Our target is a bacterial HPt domain-containing protein: MITDNDMPQGKKIIIRVDSDLEDLIPGFLENRRRDITAIFEALERSDYDYIAGTGHTMKGVGGGYGFDAITDIGGSIEAAAQQKDPVKIKHCLDELSNYLQCIEIVFEPG

Our starting binder is a nanobody: EVQLVESGGGLVQAGGSLRLSCVASGISLKSKIMAWYRQPPGNERDWVATIVDEYAAYADSVKGRFTVSRDNAKNTLYLQMNSLEPEDTATYYCWDLGNDIWGQGTLVTVSS

Modelled complex:
């Protein structure tokens, strides 16, 4: 049973981000949600080049904002797209969605 | 027990509208990746729309005519279908990607 008692601490991932980046973070995170829906569109077209490019971009920008998990998921999406594996791509999207749901951002002076 | 139950299907004339509902029980739809698929008679199941939070994507064949939405308080996913065409005739399914759970479907028949 997934309840408040099961996941009080394990459901939140604290991400500490330089406060100089504060204005950029909401847009960065919203772009990840748009990536999920855009990848579903691309899967309909079997446009694995688009999906691989999106994964590659996600991999590159994740580290820049201190979101190492987004870097890792982006790399997994890129690899799955290169293999033309829609099942694995969808699993990566689920992992991304769960991550975005679980993070809590704390801004700190640099 | 986790279930998705679709409803709102029926017979409608071309150019008409229907709103499908998918009520979830045993899971929360909040922030889940949810999708609508459809299976025309004698054909494979085709993707229709996906929603995550307030962001949605649509198959080219339904863009501008269909809208997916979610009411988290009612734990319900919706598909508003406008300007219906006979080619939209299908059984419509909702799908929870994370749990890989499908509803039982609701039949939509569009007559000319």
């Amino acid at each position: 049973m997934i309840t408040d008692n099961d996941m009080p601490q394990g459901k939140k991932i604290i991400i500490r981000v330089d406060s100089d980046l504060e204005d950029l973070i909401p847009g960065f995170l919203e772009n990840r949600r748009r990536d999920i829906t855009a990848i579903f569109e691309a899967l309909e077209r079997s446009d694995y080049d688009y999906i691989a490019g999106t994964g590659h971009t996600m991999k590159g920008v994740g580290g820049g904002y201190g979101f190492d998990a987004i870097t890792d998921i982006g790399g997994s999406i890129e690899a799955a797209a290169q293999q033309k594996d829609p099942v694995k791509i969808k699993h990566c999207l689920d992992e991304l969605s769960n991550y975005l749901q679980c993070i809590e951002i704390v801004f700190e002076p640099g | 027990e986790v279930q998705l139950v679709e409803s709102g299907g029926g017979l409608v004339q071309a150019g008409g509208s229907l709103r499908l509902s998918c009520v979830a029980s045993g899971i929360s739809l909040k922030s889940k990746i949810m999708a609508w698929y459809r299976q025309p008679p004698g054909n494979e199941r085709d993707w229709v729309a996906t929603i995550v939070d307030e962001y949605a994507a649509y198959a080219d064949s339904v863009k501008g005519r269909f809208t997916v939405s979610r009411d988290n308080a009612k734990n319900t996913l919706y598909l508003q279908m406008n300007s219906l065409e006979p080619e939209d005739t299908a059984t419509y399914y909702c799908w929870d990607l994370g749990n890989d759970i499908w509803g039982q479907g609701t039949l939509v028949t569009v007559s000319s």

All the structures and outcomes here are predictions, and none comes from an experiment. Residues are numbered sequentially along each chain, without an antibody scheme.

The site is mostly helical. The target offers a hydrophobic patch of I36, F40 and L93, bordered by charged and polar residues such as E30, R33, E41, S97 and Q101. The binder covers the patch with I33 from CDR1, T50 and V52 from CDR2, W95 and L97 from CDR3, and framework W47.

We begin in CDR1, where swapping in S31→G is predicted to make a stronger binder. Serine rests against target Q101. Glycine gives that up but keeps the backbone hydrogen bond to target S97. Elsewhere, binder V52 reaches target R33, while binder Y55 loses its hydrogen bond to target E30. Perhaps glycine's flexibility lets the loop settle more comfortably. This becomes the current lead.

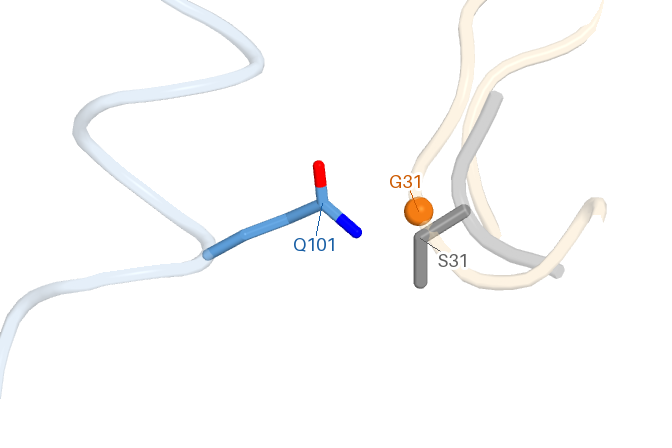
S31→G beside target Q101, with the old side chain in gray, the new in orange and the target in blue. The close-ups each come from a single predicted structure, whose polar contacts are dashed; the text counts only contacts that most of the models share.

Round two combines T50→W, Y55→N and A56→T in CDR2, and the prediction is a far worse binder. In the current lead, T50 meets target F40, Y55 lies along target E30, R33 and R34, and A56 grazes target T37. The variant has no reliable pose. Crowding by tryptophan or loss of the tyrosine ring could be responsible, but we cannot separate them.

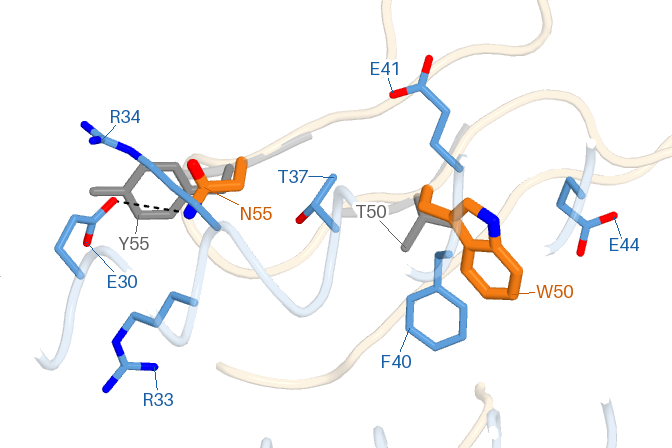
Y55→N and T50→W, with target E30, R33, R34 and F40.

With A56→L alone, binding is expected to decrease relative to the current lead. Leucine, like alanine, only brushes target T37, so its extra hydrophobic surface finds little to cover. Binder V52 slips off target R33, but hydrogen bonds appear elsewhere, and the contacts offer no clear explanation.

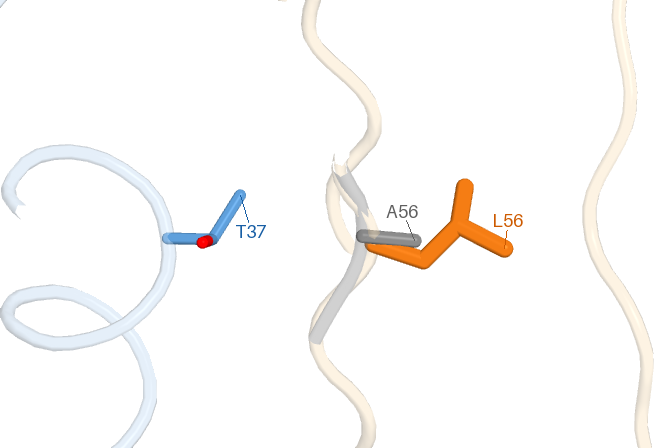
A56→L beside target T37.

The computed verdict on V52→I, A57→L and G98→Q together is sharply reduced binding. Beforehand, V52 touches target R33 and I36, A57 sits against target T37, and G98 in CDR3 skims target D94. Afterwards, the binder cannot be placed with confidence. Each substitution adds bulk, so crowding is plausible.

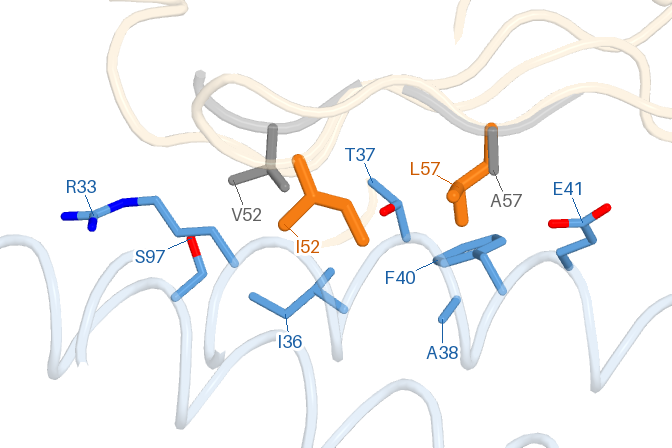
A57→L and V52→I, overlaid on the earlier pose near target R33, I36 and T37.

The sequence containing G31→S, V52→A and A57→S is predicted to bind far more loosely. It restores serine near target S97, shortens the side chain against target R33 and I36, and adds a hydroxyl by target T37. No dependable pose emerges to suggest which matters most.

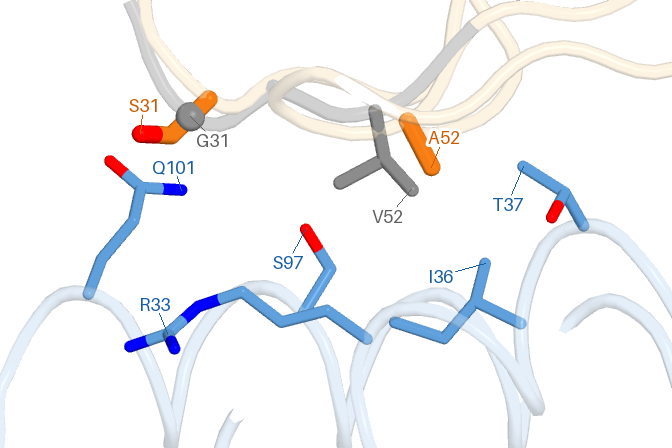
V52→A and G31→S, with target R33, I36, S97 and Q101.

Swapping in V52→L leaves predicted binding about the same. Leucine keeps valine's contacts with target R33 and I36 and extends to S97. Binder Y55 regains its hydrogen bond to target E30, while binder G31 loses its own to target S97. These changes may cancel, and the current lead keeps valine.

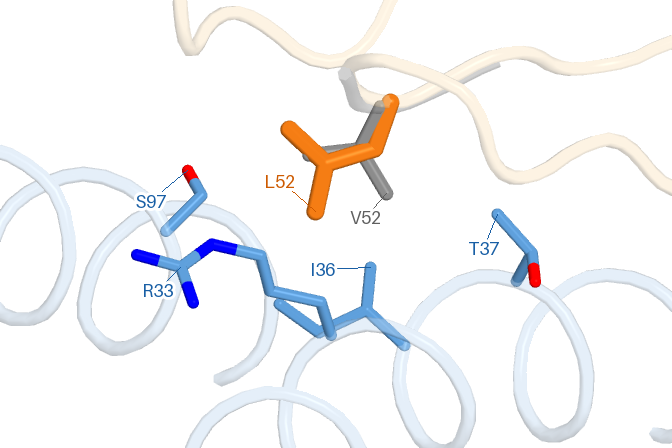
V52→L among target R33, I36, T37 and S97.

Round seven brings S28→N, V52→L and N99→T, and the prediction is a better binder. Leucine again reaches target S97, while positions 28 in CDR1 and 99 in CDR3 make no consistent contact before or after. Binder Y37 and Y55 gain hydrogen bonds to target E44 and E30, respectively, though binder G31 loses its bond to target S97 and binder I33 leaves target F40. Since leucine alone is neutral, one or both companions presumably help, perhaps indirectly. All three substitutions carry forward.

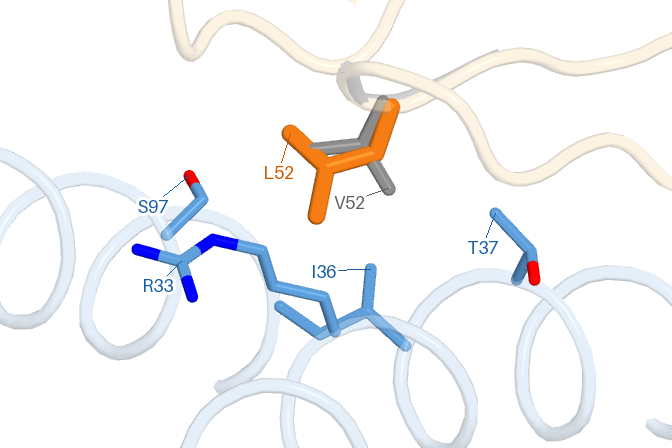
V52→L, with target R33, I36, T37 and S97 around it.

With Y58→F in CDR2, binding is expected to stay about level with the current lead. Either ring makes only glancing contact with target E41, so the hydroxyl seems to contribute little. Tyrosine stays.

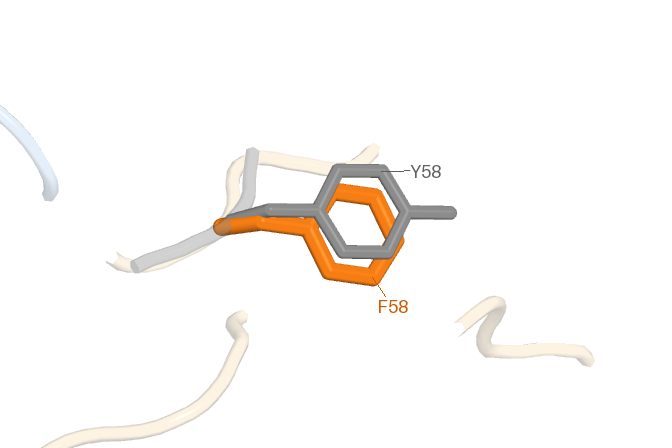
Y58→F, with no target residue near enough to draw.

Back in CDR1, the modelled verdict on G31→Y is reduced binding. Glycine now only grazes target S97 and Q101. Tyrosine leans on that glutamine, but the hydrogen bonds to it from binder K32 and the backbone of binder K30 disappear. The new packing may come at its neighbours' expense.

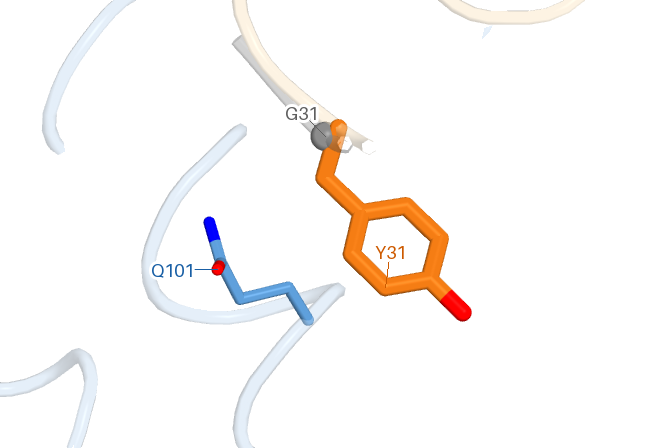
G31→Y beside target Q101.

The sequence containing G31→S is predicted to bind more loosely. Serine also contacts target Q101, and the same hydrogen bonds vanish. If so small a side chain does this, the loop probably benefits from having none here, or from a backbone shape that glycine adopts easily.

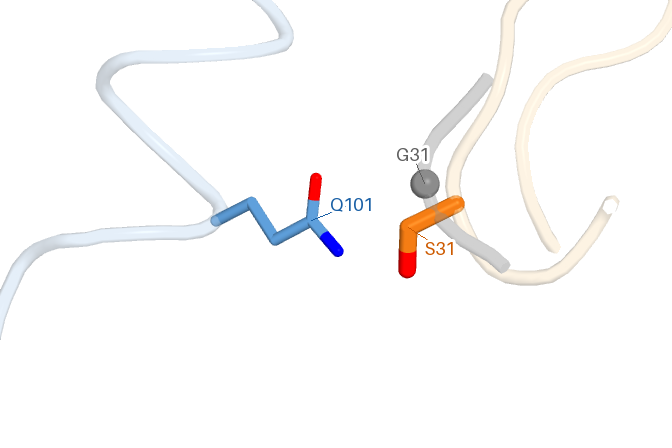
G31→S beside target Q101.

Swapping in G26→N, G31→D and I51→S gives a much weaker binder in the prediction. Position 26 in CDR1 remains without a steady contact, and position 51 in CDR2 loses its faint touch on target T37. Aspartate meets target Q101 and bonds through its backbone to target S97, but binder K30 and L52 lose their respective holds on those residues. Replacing glycine fits the earlier pattern, though removing a hydrophobic isoleucine could also unsettle the binder's fold.

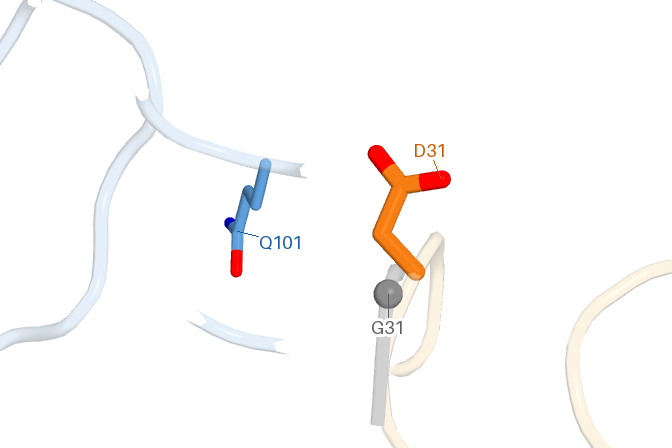
G31→D beside target Q101.

Round twelve is I33→G in CDR1, computed to be a far worse binder. Isoleucine nestles against target I36, L93 and S97, and without it no convincing pose is found. Glycine presumably leaves a hole over the hydrophobic patch.

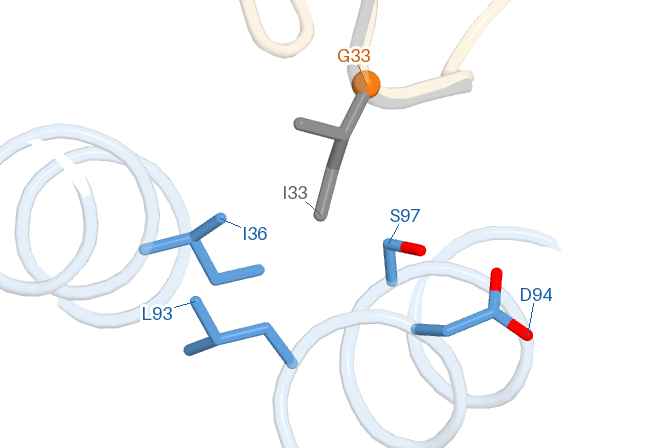
I33→G, overlaid on the earlier pose near target I36, L93 and S97.

With L52→A, we expect binding to fall steeply. Leucine spans target R33, I36 and S97, whereas alanine reaches only I36. Binder G31 recovers its backbone bond to target S97, and binder K32 loses its bond to target Q101. Given that valine and leucine perform alike, the position seems to need more hydrophobic bulk than a methyl group.

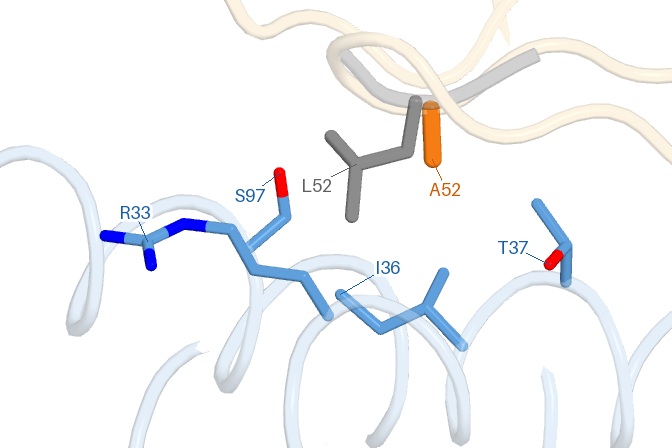
L52→A among target R33, I36, T37 and S97.

The predicted verdict on G31→R is greatly reduced binding. Arginine lies against target Q101 and makes backbone hydrogen bonds to it and to target S97, where glycine scarcely touches. Yet binder K30 and K32 lose their bonds to that glutamine, and binder L52 leaves the serine. A residue can gain contacts while the design as a whole suffers.

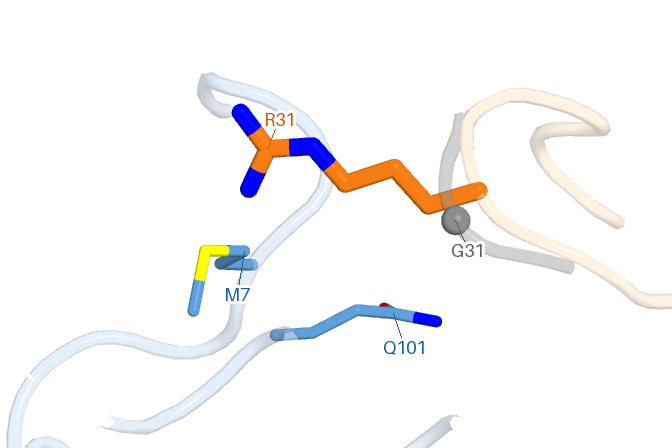
G31→R, with target M7 and Q101.

Turning to CDR3, the sequence containing L97→A is modelled as binding much more loosely. Leucine fits against target F40, K90 and D94, and the alanine variant has no trustworthy pose. A methyl group is probably too short to cover the aromatic ring and the lysine's hydrocarbon stem.

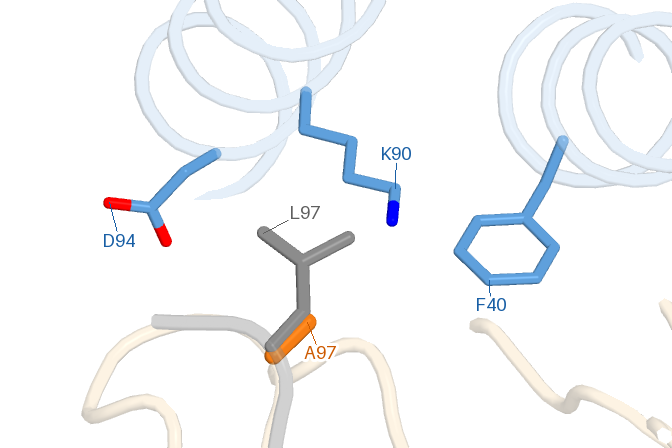
L97→A, overlaid on the earlier pose near target F40, K90 and D94.

Swapping in I33→N is predicted to leave a far weaker binder. Isoleucine's fit against target I36, L93 and S97 gives way to an uncertain placement. Asparagine is nearly as large, but its amide is costly to bury among hydrocarbons. Together with the glycine result, this suggests that both bulk and hydrophobicity matter.

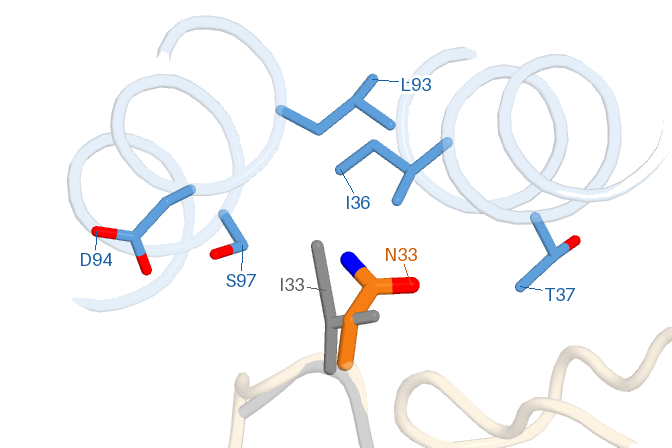
I33→N, overlaid on the earlier pose near target I36, L93 and S97.

Round seventeen is A56→P, and the prediction is a better binder. Proline, like alanine, hardly touches target T37, but the backbone of neighbouring binder Y55 now hydrogen-bonds to that threonine. Binder K32 loses its bond to target Q101. Proline restricts the backbone and may hold CDR2 in a useful shape, which leucine here would not enforce. This becomes the current lead.

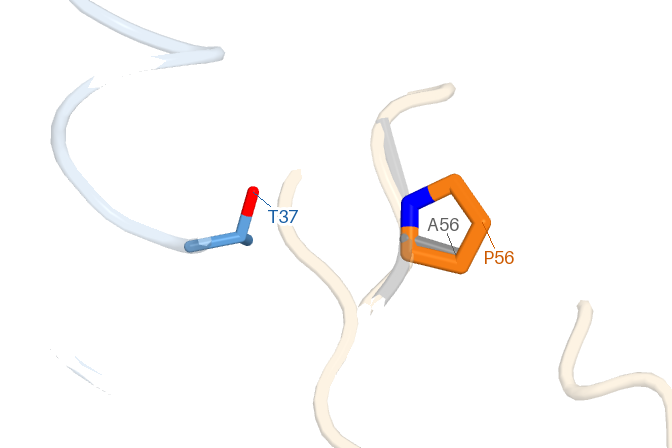
A56→P beside target T37.

With L52→W, Y55→L and L97→M together, binding is expected to drop sharply. Tryptophan keeps leucine's contacts and adds target L100 and Q101, while methionine retains target F40, K90 and D94. Leucine at 55 still meets target R33 and R34, but the hydrogen bonds to target E30 and T37 are gone. That loss is a plausible cause, though no substitution is isolated.

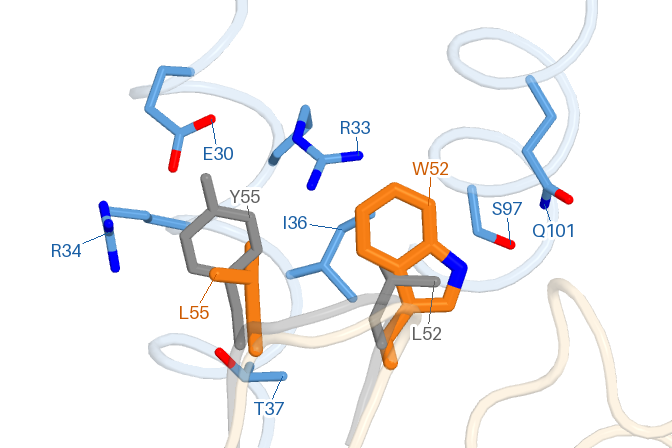
L52→W and Y55→L, with target E30, R33, R34, I36 and Q101.

The computed verdict on L97→F is greatly reduced binding. Phenylalanine meets the same target residues as leucine, F40, K90 and D94, but binder I33 comes off target L93 and binder L52 off target S97. The larger, rigid ring may prop the surfaces apart. With alanine also disfavoured, this position appears to need a close fit.

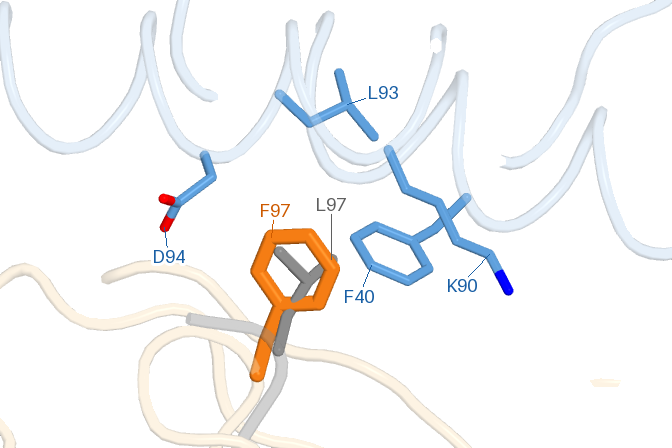
L97→F among target F40, K90, L93 and D94.

The best design overall comes from round seventeen. It carries S28→N, S31→G, V52→L, A56→P and N99→T, and is predicted to bind far better than the start. Its interface is confidently modelled, and in this complex binder N28 also touches D6 in a target loop.

Here is its sequence: EVQLVESGGGLVQAGGSLRLSCVASGINLKGKIMAWYRQPPGNERDWVATILDEYPAYADSVKGRFTVSRDNAKNTLYLQMNSLEPEDTATYYCWDLGTDIWGQGTLVTVSS

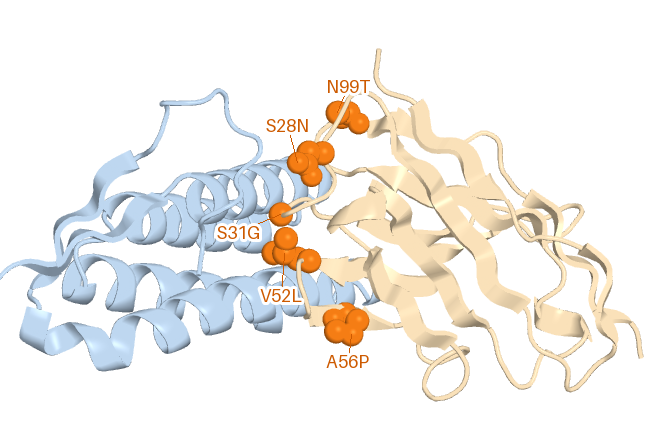
The whole final complex, with the target pale blue, the binder pale orange and side chains that differ from the start as orange spheres.

So what does this target want? The predictions favour well-fitted aliphatic side chains on its hydrophobic patch: isoleucine at binder position 33, leucine or valine at 52, and leucine at 97. Binder W47, T50 and W95 complete the cover over target F40, though none is tested alone.

Around the rim, the favoured design has binder Y55 hydrogen-bonded to target E30 and T37, and binder Y37 to target E44. It also keeps salt bridges from binder D53 to target R33 and from binder K63 to target E41. In the binder's loops, the predictions prefer glycine at 31 and proline at 56, apparently for how they position their neighbours.

They argue against a side chain at binder position 31, a tiny or polar residue at 33, alanine at 52, leucine at 56, and either alanine or phenylalanine at 97. Above all, they favour judging a new contact by what happens to the contacts around it.